The surface that the binder covers on its target, a HIT family hydrolase from Corynebacterium callunae, is formed by a short helix near the start of the chain, several loops and a little beta strand. Much of it is hydrophobic, with some charged side chains nearby. The binder is a minibinder of 73 residues. None of these designs has been made or tested, so every structure and every effect on binding is a prediction.

Target sequence: MASVFTKIINGELPGRFVYRSENVVAFLSIEPLTYGHTLVVPVAEVDRWTDLPQGIWAEVNEAAQLIANAIMKAFDAPRCGYIIAGFDVPHTHIHLFPTDKMADYNFANALAADATDPAKMDDAAARIAQALEGLVD

Starting binder sequence: SEEEIAEILLEILLELLKKGVSPEEIYEIMKPYAREYGKDVFYKMIELMVERGKQSYKGLVILLKVLEAAEKQ

In silico complex, binder last:
């Protein structure tokens, strides 16, 4: 059966996308560490990032770096966090999030979906997408 | 009705998740309900979860796994 992320990629479940290419997508996490928390996901459904074909892995990280710069610009953040965990959804994903402190690196503190402000989530996606357009020329 | 059963099961799922019950244990609790009430109830649970802003990655993964098991019969 297709993963949760494959269903989001295929439009079977909703997502707030900020980036799409043939092999890589990015959409906001529904359980953000900070507003702007984005998942960078290969279209290829491979559980562990260590099992990805090298070319796909390179494309994922190339997109992640670009998106991270857009996140930092959009939120005027001094850093963008980068985490791969992979214990819940068996589909490779990189967590990117704007951050200025180590305390943000704690999944126990992530907002539940019903604790997020939908307007702030919409705004975050729009700001990141806008920043990405500025970076790509 | 299908929707009423889905609402009851969704509340049970959300409570188990809130209490920190493991995904594996929740799966085993939910799997018999798919056999009893049918997979359409579980599709409705996903719809209700998303409509109400109650989705979580753990919750979605569990429901999809139950649906996959029900389709294998």
């Amino acid at each position: 059966m297709a993963s949760v992320f494959t269903k989001i990629i295929n439009g079977e479940l909703p997502g707030r996308f900020v980036y799409r290419s043939e092999n890589v997508v990015a959409f906001l996490s529904i359980e953000p560490l900070t507003y702007g928390h984005t998942l960078v996901v290969p279209v290829a459904e491979v559980d562990r990032w260590t099992d990805l074909p090298q070319g796909i892995w390179a494309e994922v990280n190339e997109a992640a770096q670009l998106i991270a710069n857009a996140i930092m610009k959009a939120f005027d953040a001094p850093r963008c966090g980068y985490i791969i965990a992979g214990f819940d959804v068996p589909h490779t994903h990189i967590h990117l999030f704007p951050t200025d402190k180590m305390a943000d690196y704690n999944f126990a503190n992530a907002l539940a979906a019903d604790a997020t402000d939908p307007a702030k989530m919409d705004d975050a996606a729009a700001r990141i997408a806008q920043a990405l357009e500025g970076l790509v020329d | 009705s299908e929707e009423e059963i889905a609402e009851i099961l969704l509340e049970i799922l959300l409570e188990l998740l809130k209490k920190g019950v493991s995904p594996e244990e929740i799966y085993e609790i939910m799997k018999p309900y798919a056999r009893e009430y049918g997979k359409d109830v579980f599709y409705k649970m996903i719809e209700l979860m998303v409509e109400r802003g109650k989705q979580s990655y753990k919750g979605l993964v569990i429901l999809l796994k139950v649906l996959e098991a029900a389709e294998k019969q």

Each mutant carries one edit to the binder and is compared with the parent, meaning the best design up to that point. The starting binder meets the target mainly through its fourth helix and the loop leading into it.

Problem: What happens on changing tyrosine 57 to arginine in the binder's fourth helix?

Solution: The modelled interaction gets weaker. The parent's Tyr57 nestles among the target's Val4, Phe5, Ile30, Leu39 and Val89 and hydrogen bonds to the backbone of Ile30. The mutant cannot be placed reliably on the target. A flexible, charged side chain is probably a poor match for so hydrophobic a pocket.

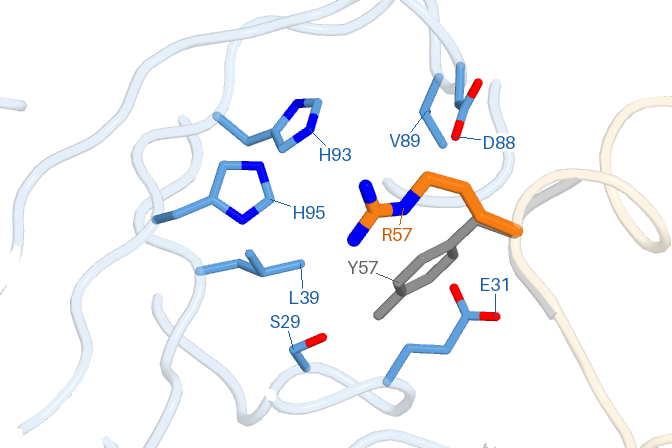
Tyrosine 57 to arginine, overlaid on the parent's pose, with the old side chain gray, the new one orange and target residues, including Glu31, Leu39, Asp88 and Val89, blue. These views use one predicted model apiece and draw its polar contacts as dashes; the text goes by what most predictions agree on, which may be fewer bonds.

Problem: How does the binder fare with tyrosine 57 to leucine?

Solution: This edit weakens the modelled interaction and leaves the binding position uncertain. Leucine is hydrophobic, but it is smaller than tyrosine and its side chain cannot bond to the target's Ile30 backbone. Hydrophobic character alone seems insufficient here.

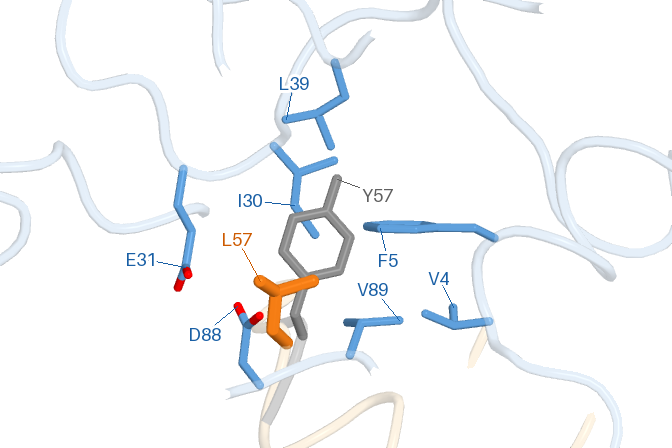
Tyrosine 57 to leucine, with the target's Val4, Phe5, Ile30, Leu39 and Val89.

Problem: One residue along the helix, what is the effect of lysine 58 to histidine?

Solution: The modelled interaction is weaker. The parent's Lys58 lies against Asp88 in a target loop, while the mutant has no dependable placement. Histidine is shorter and mostly uncharged at neutral pH, so it may be a poorer partner for that acidic residue.

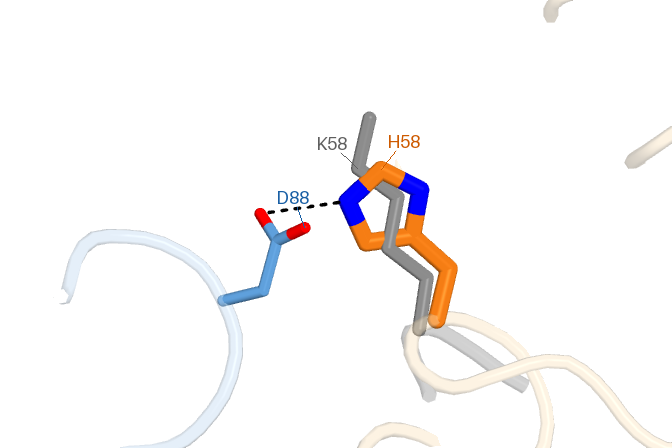
Lysine 58 to histidine, beside the target's Asp88.

Problem: Farther along the same helix, what follows from leucine 64 to aspartate?

Solution: The result is a weaker modelled interaction. Leu64 touches the target's Met1, Val4 and Lys7, and with aspartate no clear binding arrangement emerges. Any attraction to Lys7 apparently fails to make up for the lost nonpolar surface.

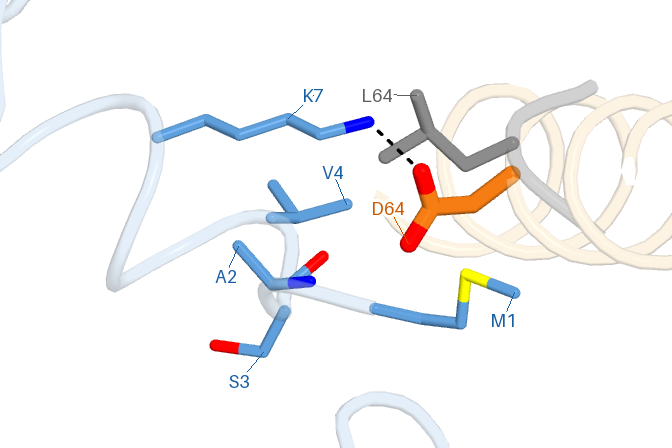
Leucine 64 to aspartate, with the target's Met1, Val4 and Lys7.

Problem: What does tyrosine 57 to phenylalanine do?

Solution: It makes the modelled interaction weaker, and the binder's placement becomes unreliable. Phenylalanine keeps the ring and omits only the hydroxyl. This suggests that the hydroxyl, the likely source of the hydrogen bond to the target's Ile30 backbone, helps anchor the ring in its pocket.

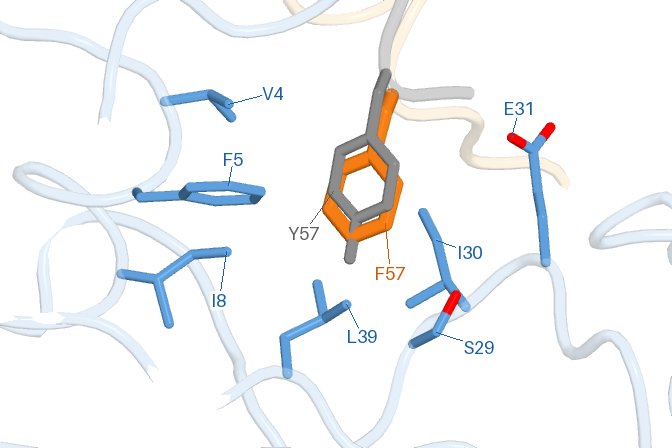
Tyrosine 57 to phenylalanine, with the target's Val4, Phe5, Ile30 and Leu39.

Problem: Near the end of the binder's fourth helix, what comes of glutamate 68 to leucine?

Solution: The modelled interaction stays about the same, and the parent is retained. Glu68 touches the target's Met1 and hydrogen bonds to its backbone. Leucine keeps the contact without the bond, so either the bond is worth little or nonpolar contact compensates for it.

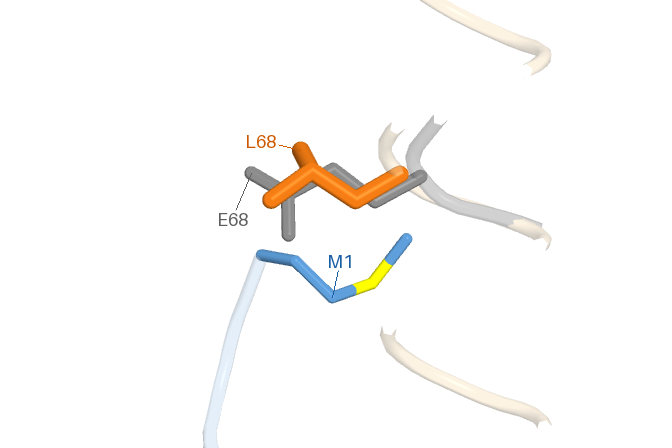
Glutamate 68 to leucine, next to the target's Met1.

Problem: How does valine 61 to leucine affect the design?

Solution: The modelled interaction weakens. In the parent, Val61 sits mid-helix against the target's Val89, but the mutant finds no well-defined position. Leucine is longer by one carbon and may crowd a spot that suits a compact side chain.

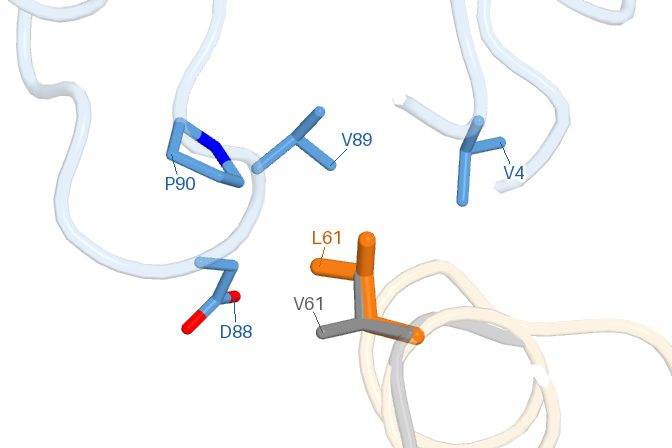
Valine 61 to leucine, overlaid on the parent's pose, with the target's Val4, Asp88, Val89 and Pro90.

Problem: What happens with the neighbouring edit, leucine 60 to isoleucine?

Solution: The mutant has a weaker modelled interaction. Leu60 rests on Val4 in the target's first helix, and isoleucine leaves the docking in doubt. The two side chains have the same atoms, so shape is the likely cause: isoleucine branches closer to the backbone, which changes its fit and is somewhat less favorable in a helix.

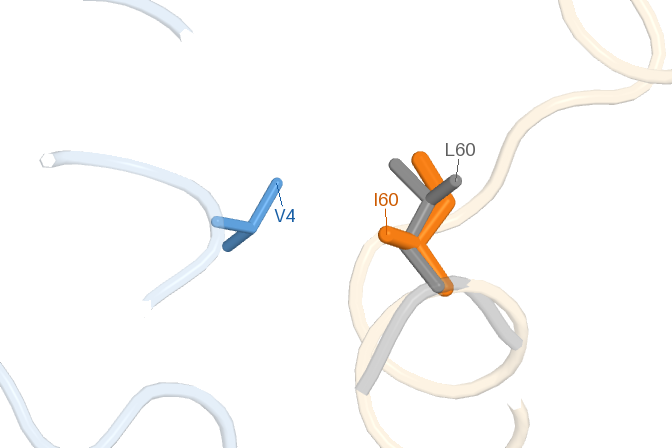
Leucine 60 to isoleucine, beside the target's Val4.

Problem: What is the effect of glutamate 68 to aspartate?

Solution: Little changes in the modelled interaction, so the parent stands. The shorter acid still touches the target's Met1 but makes no hydrogen bond to its backbone. With no added nonpolar surface to compensate, that bond looks dispensable.

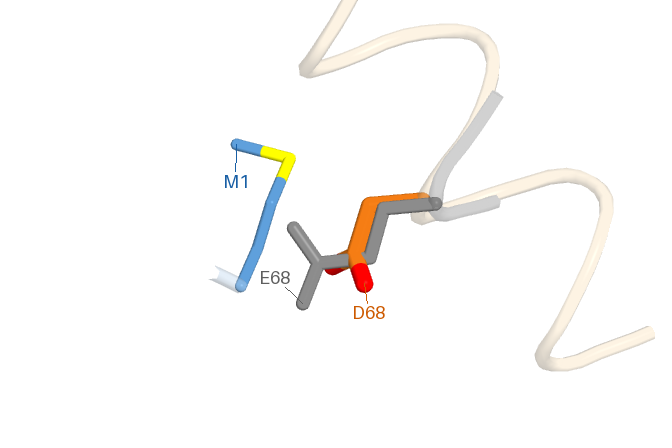
Glutamate 68 to aspartate, next to the target's Met1.

Problem: And what of glutamate 68 to glutamine?

Solution: The modelled interaction is essentially unchanged, and the edit is not kept. Glutamine retains the contact with the target's Met1 and loses the hydrogen bond. Elsewhere, a backbone hydrogen bond appears between the binder's Tyr57 and the target's Glu31, with no evident net benefit. Position 68 seems not to need a charge.

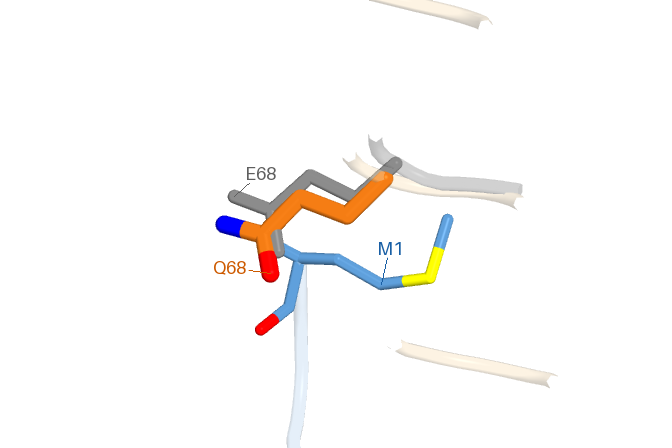
Glutamate 68 to glutamine, next to the target's Met1.

Problem: How does the design respond to leucine 64 to threonine?

Solution: Its modelled interaction gets weaker, and it no longer settles convincingly on the target. Threonine is shorter and more polar than leucine, and probably covers less of the target's Met1, Val4 and Lys7.

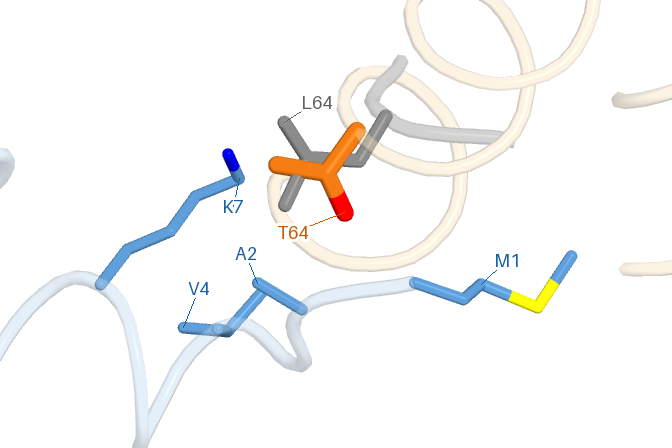
Leucine 64 to threonine, with the target's Met1, Val4 and Lys7.

Problem: What does leucine 64 to valine bring?

Solution: It brings a weaker modelled interaction, with no trustworthy placement. Valine is fully nonpolar, so polarity cannot explain all the losses at this position. Aspartate, threonine and valine may each lack the reach to cover the target's surface around Met1, and all favor a helix less than leucine does.

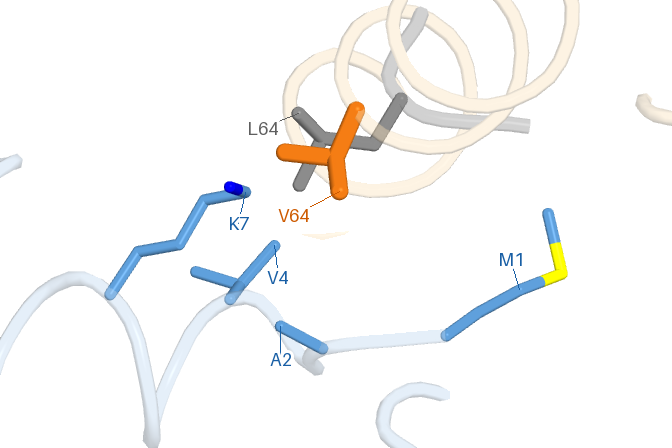
Leucine 64 to valine, with the target's Met1, Val4 and Lys7.

Problem: What follows from tyrosine 57 to histidine?

Solution: The modelled interaction becomes weaker, and the binding position is unresolved. Histidine has a ring and can form hydrogen bonds, but it is smaller and more polar. Taken together, the edits at this position suggest that the pocket needs both a large ring and a polar tip that reaches the target's Ile30 backbone.

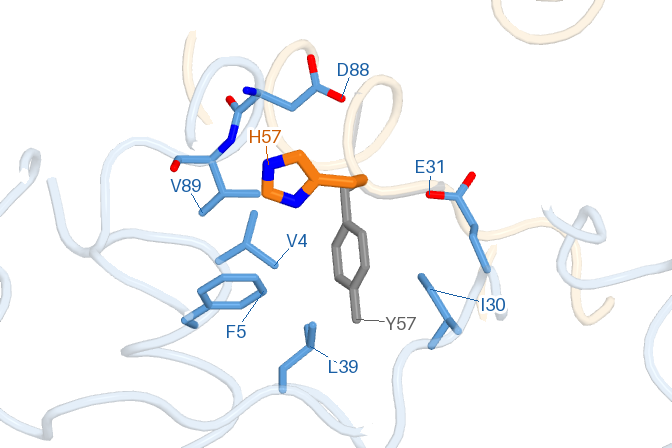
Tyrosine 57 to histidine, overlaid on the parent's pose, with the target's Phe5, Ile30, Leu39 and Val89.

Problem: How does the binder fare with leucine 64 to tyrosine?

Solution: The modelled interaction gets stronger, and this mutant becomes the parent. Tyr64 keeps the contacts with the target's Met1 and Lys7 but gives up Val4, while the binder's Gln55 loses touch with the target's Ala113. The contacts alone do not explain the gain. A broad ring may lie well against the long methionine and lysine side chains, consistent with a need for reach here.

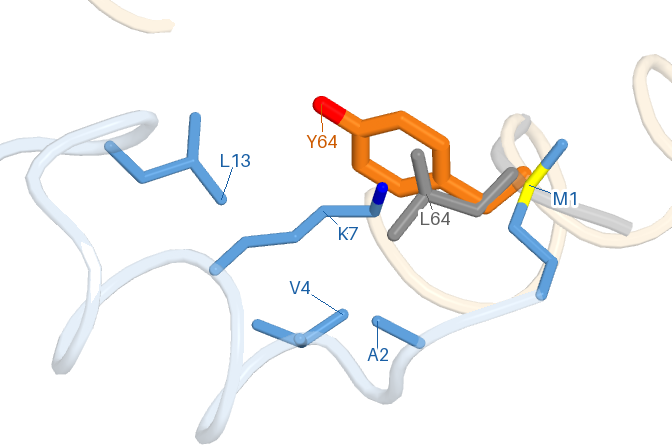
Leucine 64 to tyrosine, with the target's Met1, Val4, Lys7 and Leu13.

Problem: In the loop before the binder's fourth helix, what comes of glutamine 55 to methionine?

Solution: This edit strengthens the modelled interaction and joins Tyr64 in the parent. Gln55 touches only the target's Ile30, whereas methionine also reaches Pro14. A flexible nonpolar side chain plausibly suits these two hydrophobic residues better than an amide does. The gain comes despite the loss of a salt bridge between the binder's Lys54 and the target's Asp114.

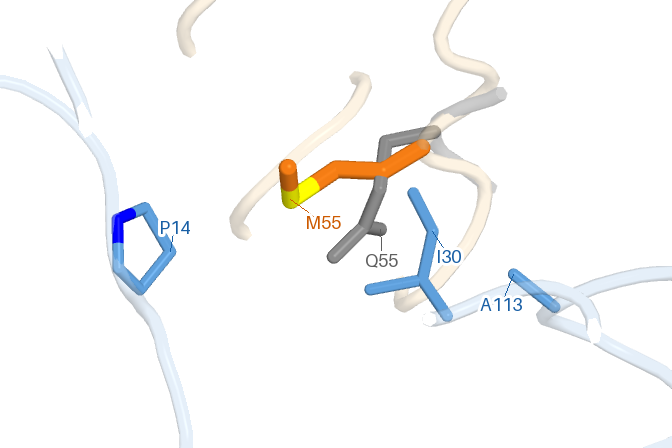
Glutamine 55 to methionine, with the target's Pro14, Ile30 and Ala113.

Problem: Next in that loop, what is the effect of serine 56 to tyrosine?

Solution: The modelled interaction gets much weaker, and the edit is dropped. Ser56 only grazes the target's Ile30 and Glu31, yet the mutant cannot be positioned with any certainty. The large ring may collide with the target or distort the loop just before Tyr57. Light contact need not mean spare room.

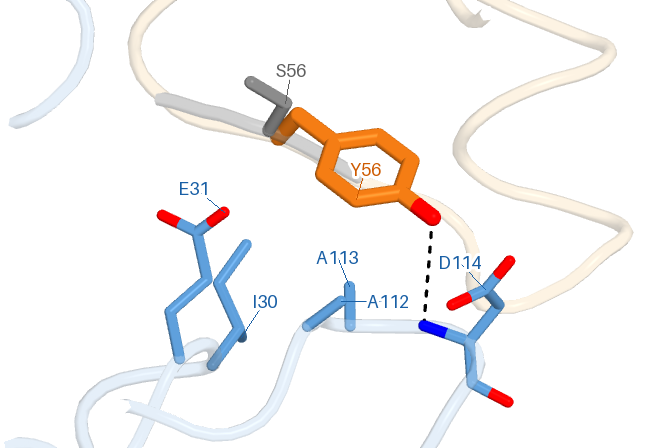
Serine 56 to tyrosine, with the target's Ile30, Glu31, Ala113 and Asp114.

Problem: Earlier in the same loop, what does glycine 53 to asparagine do?

Solution: A stronger modelled interaction results, and Asn53 is carried forward alongside Met55 and Tyr64. The main chain of Gly53 hydrogen bonds to that of the target's Asp114. Asparagine preserves this bond and adds one to the backbone of the target's Ala113, the likely source of the gain. It also tolerates many of the backbone angles that glycine adopts in turns.

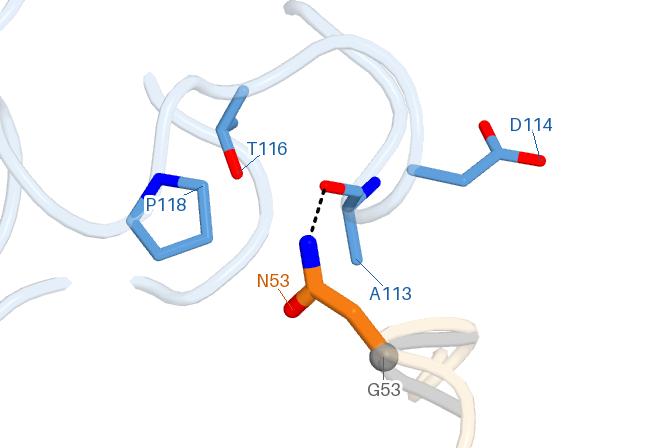
Glycine 53 to asparagine, with the target's Ala113, Asp114, Thr116 and Pro118.

Problem: Back in the fourth helix, what happens with valine 61 to threonine?

Solution: The modelled interaction holds about level, and the parent keeps Val61. Valine sits against the target's Val89, whereas threonine only brushes Val4, Asp88, Val89 and Pro90. The binder's Tyr57 also gains contact with the target's Ile8. Threonine is close to valine in shape, so, given the leucine result, size may matter more here than polarity.

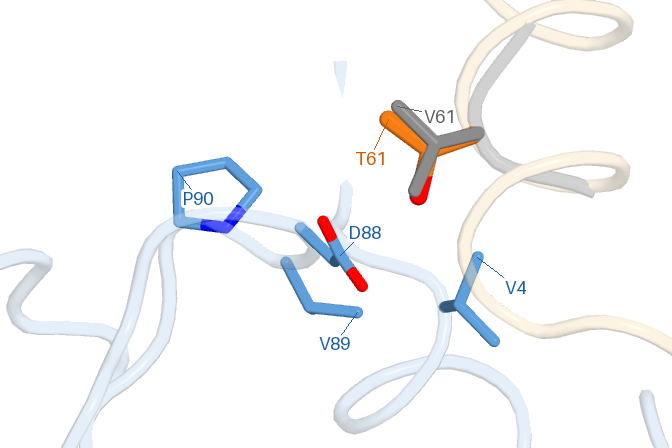
Valine 61 to threonine, with the target's Val4, Asp88, Val89 and Pro90.

The best design overall combines leucine 64 to tyrosine, glutamine 55 to methionine and glycine 53 to asparagine. Its modelled interaction is much stronger than the starting binder's, and its interface is predicted with confidence.

Final binder sequence: SEEEIAEILLEILLELLKKGVSPEEIYEIMKPYAREYGKDVFYKMIELMVERNKMSYKGLVILYKVLEAAEKQ

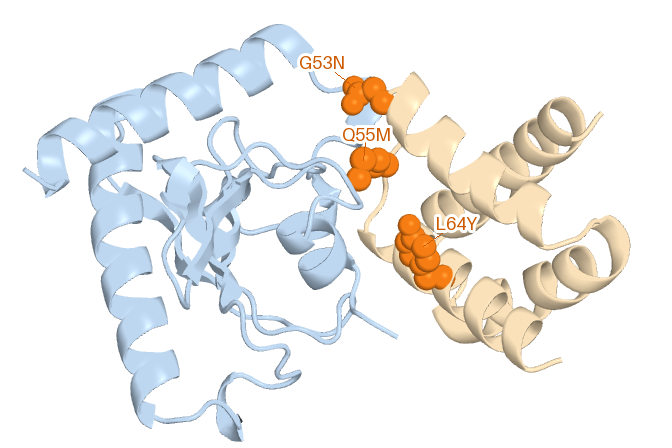
The whole final complex, with the target pale blue, the binder pale orange and the side chains that differ from the start as orange spheres.

The predictions favor a binder built around Tyr57, with its ring among the target's Phe5, Ile30, Leu39 and Val89 and a hydrogen bond to the Ile30 backbone. Along the same helix, they favor leucine at 60 against the target's Val4, a compact valine or threonine at 61 near Val89, and a broad tyrosine at 64 across Met1 and Lys7. Lysine suits position 58, forming a salt bridge with the target's Asp88 in the final model. Position 68 accepts acidic, amide and nonpolar side chains alike.

In the binder's loop, the predictions favor nonpolar methionine at 55 for the target's Pro14 and Ile30, and asparagine at 53 for backbone groups of the target's Ala113 and Asp114. They argue against replacing Tyr57, even with phenylalanine, and against bulk at 56, histidine at 58, isoleucine at 60, a longer side chain at 61 or a short one at 64.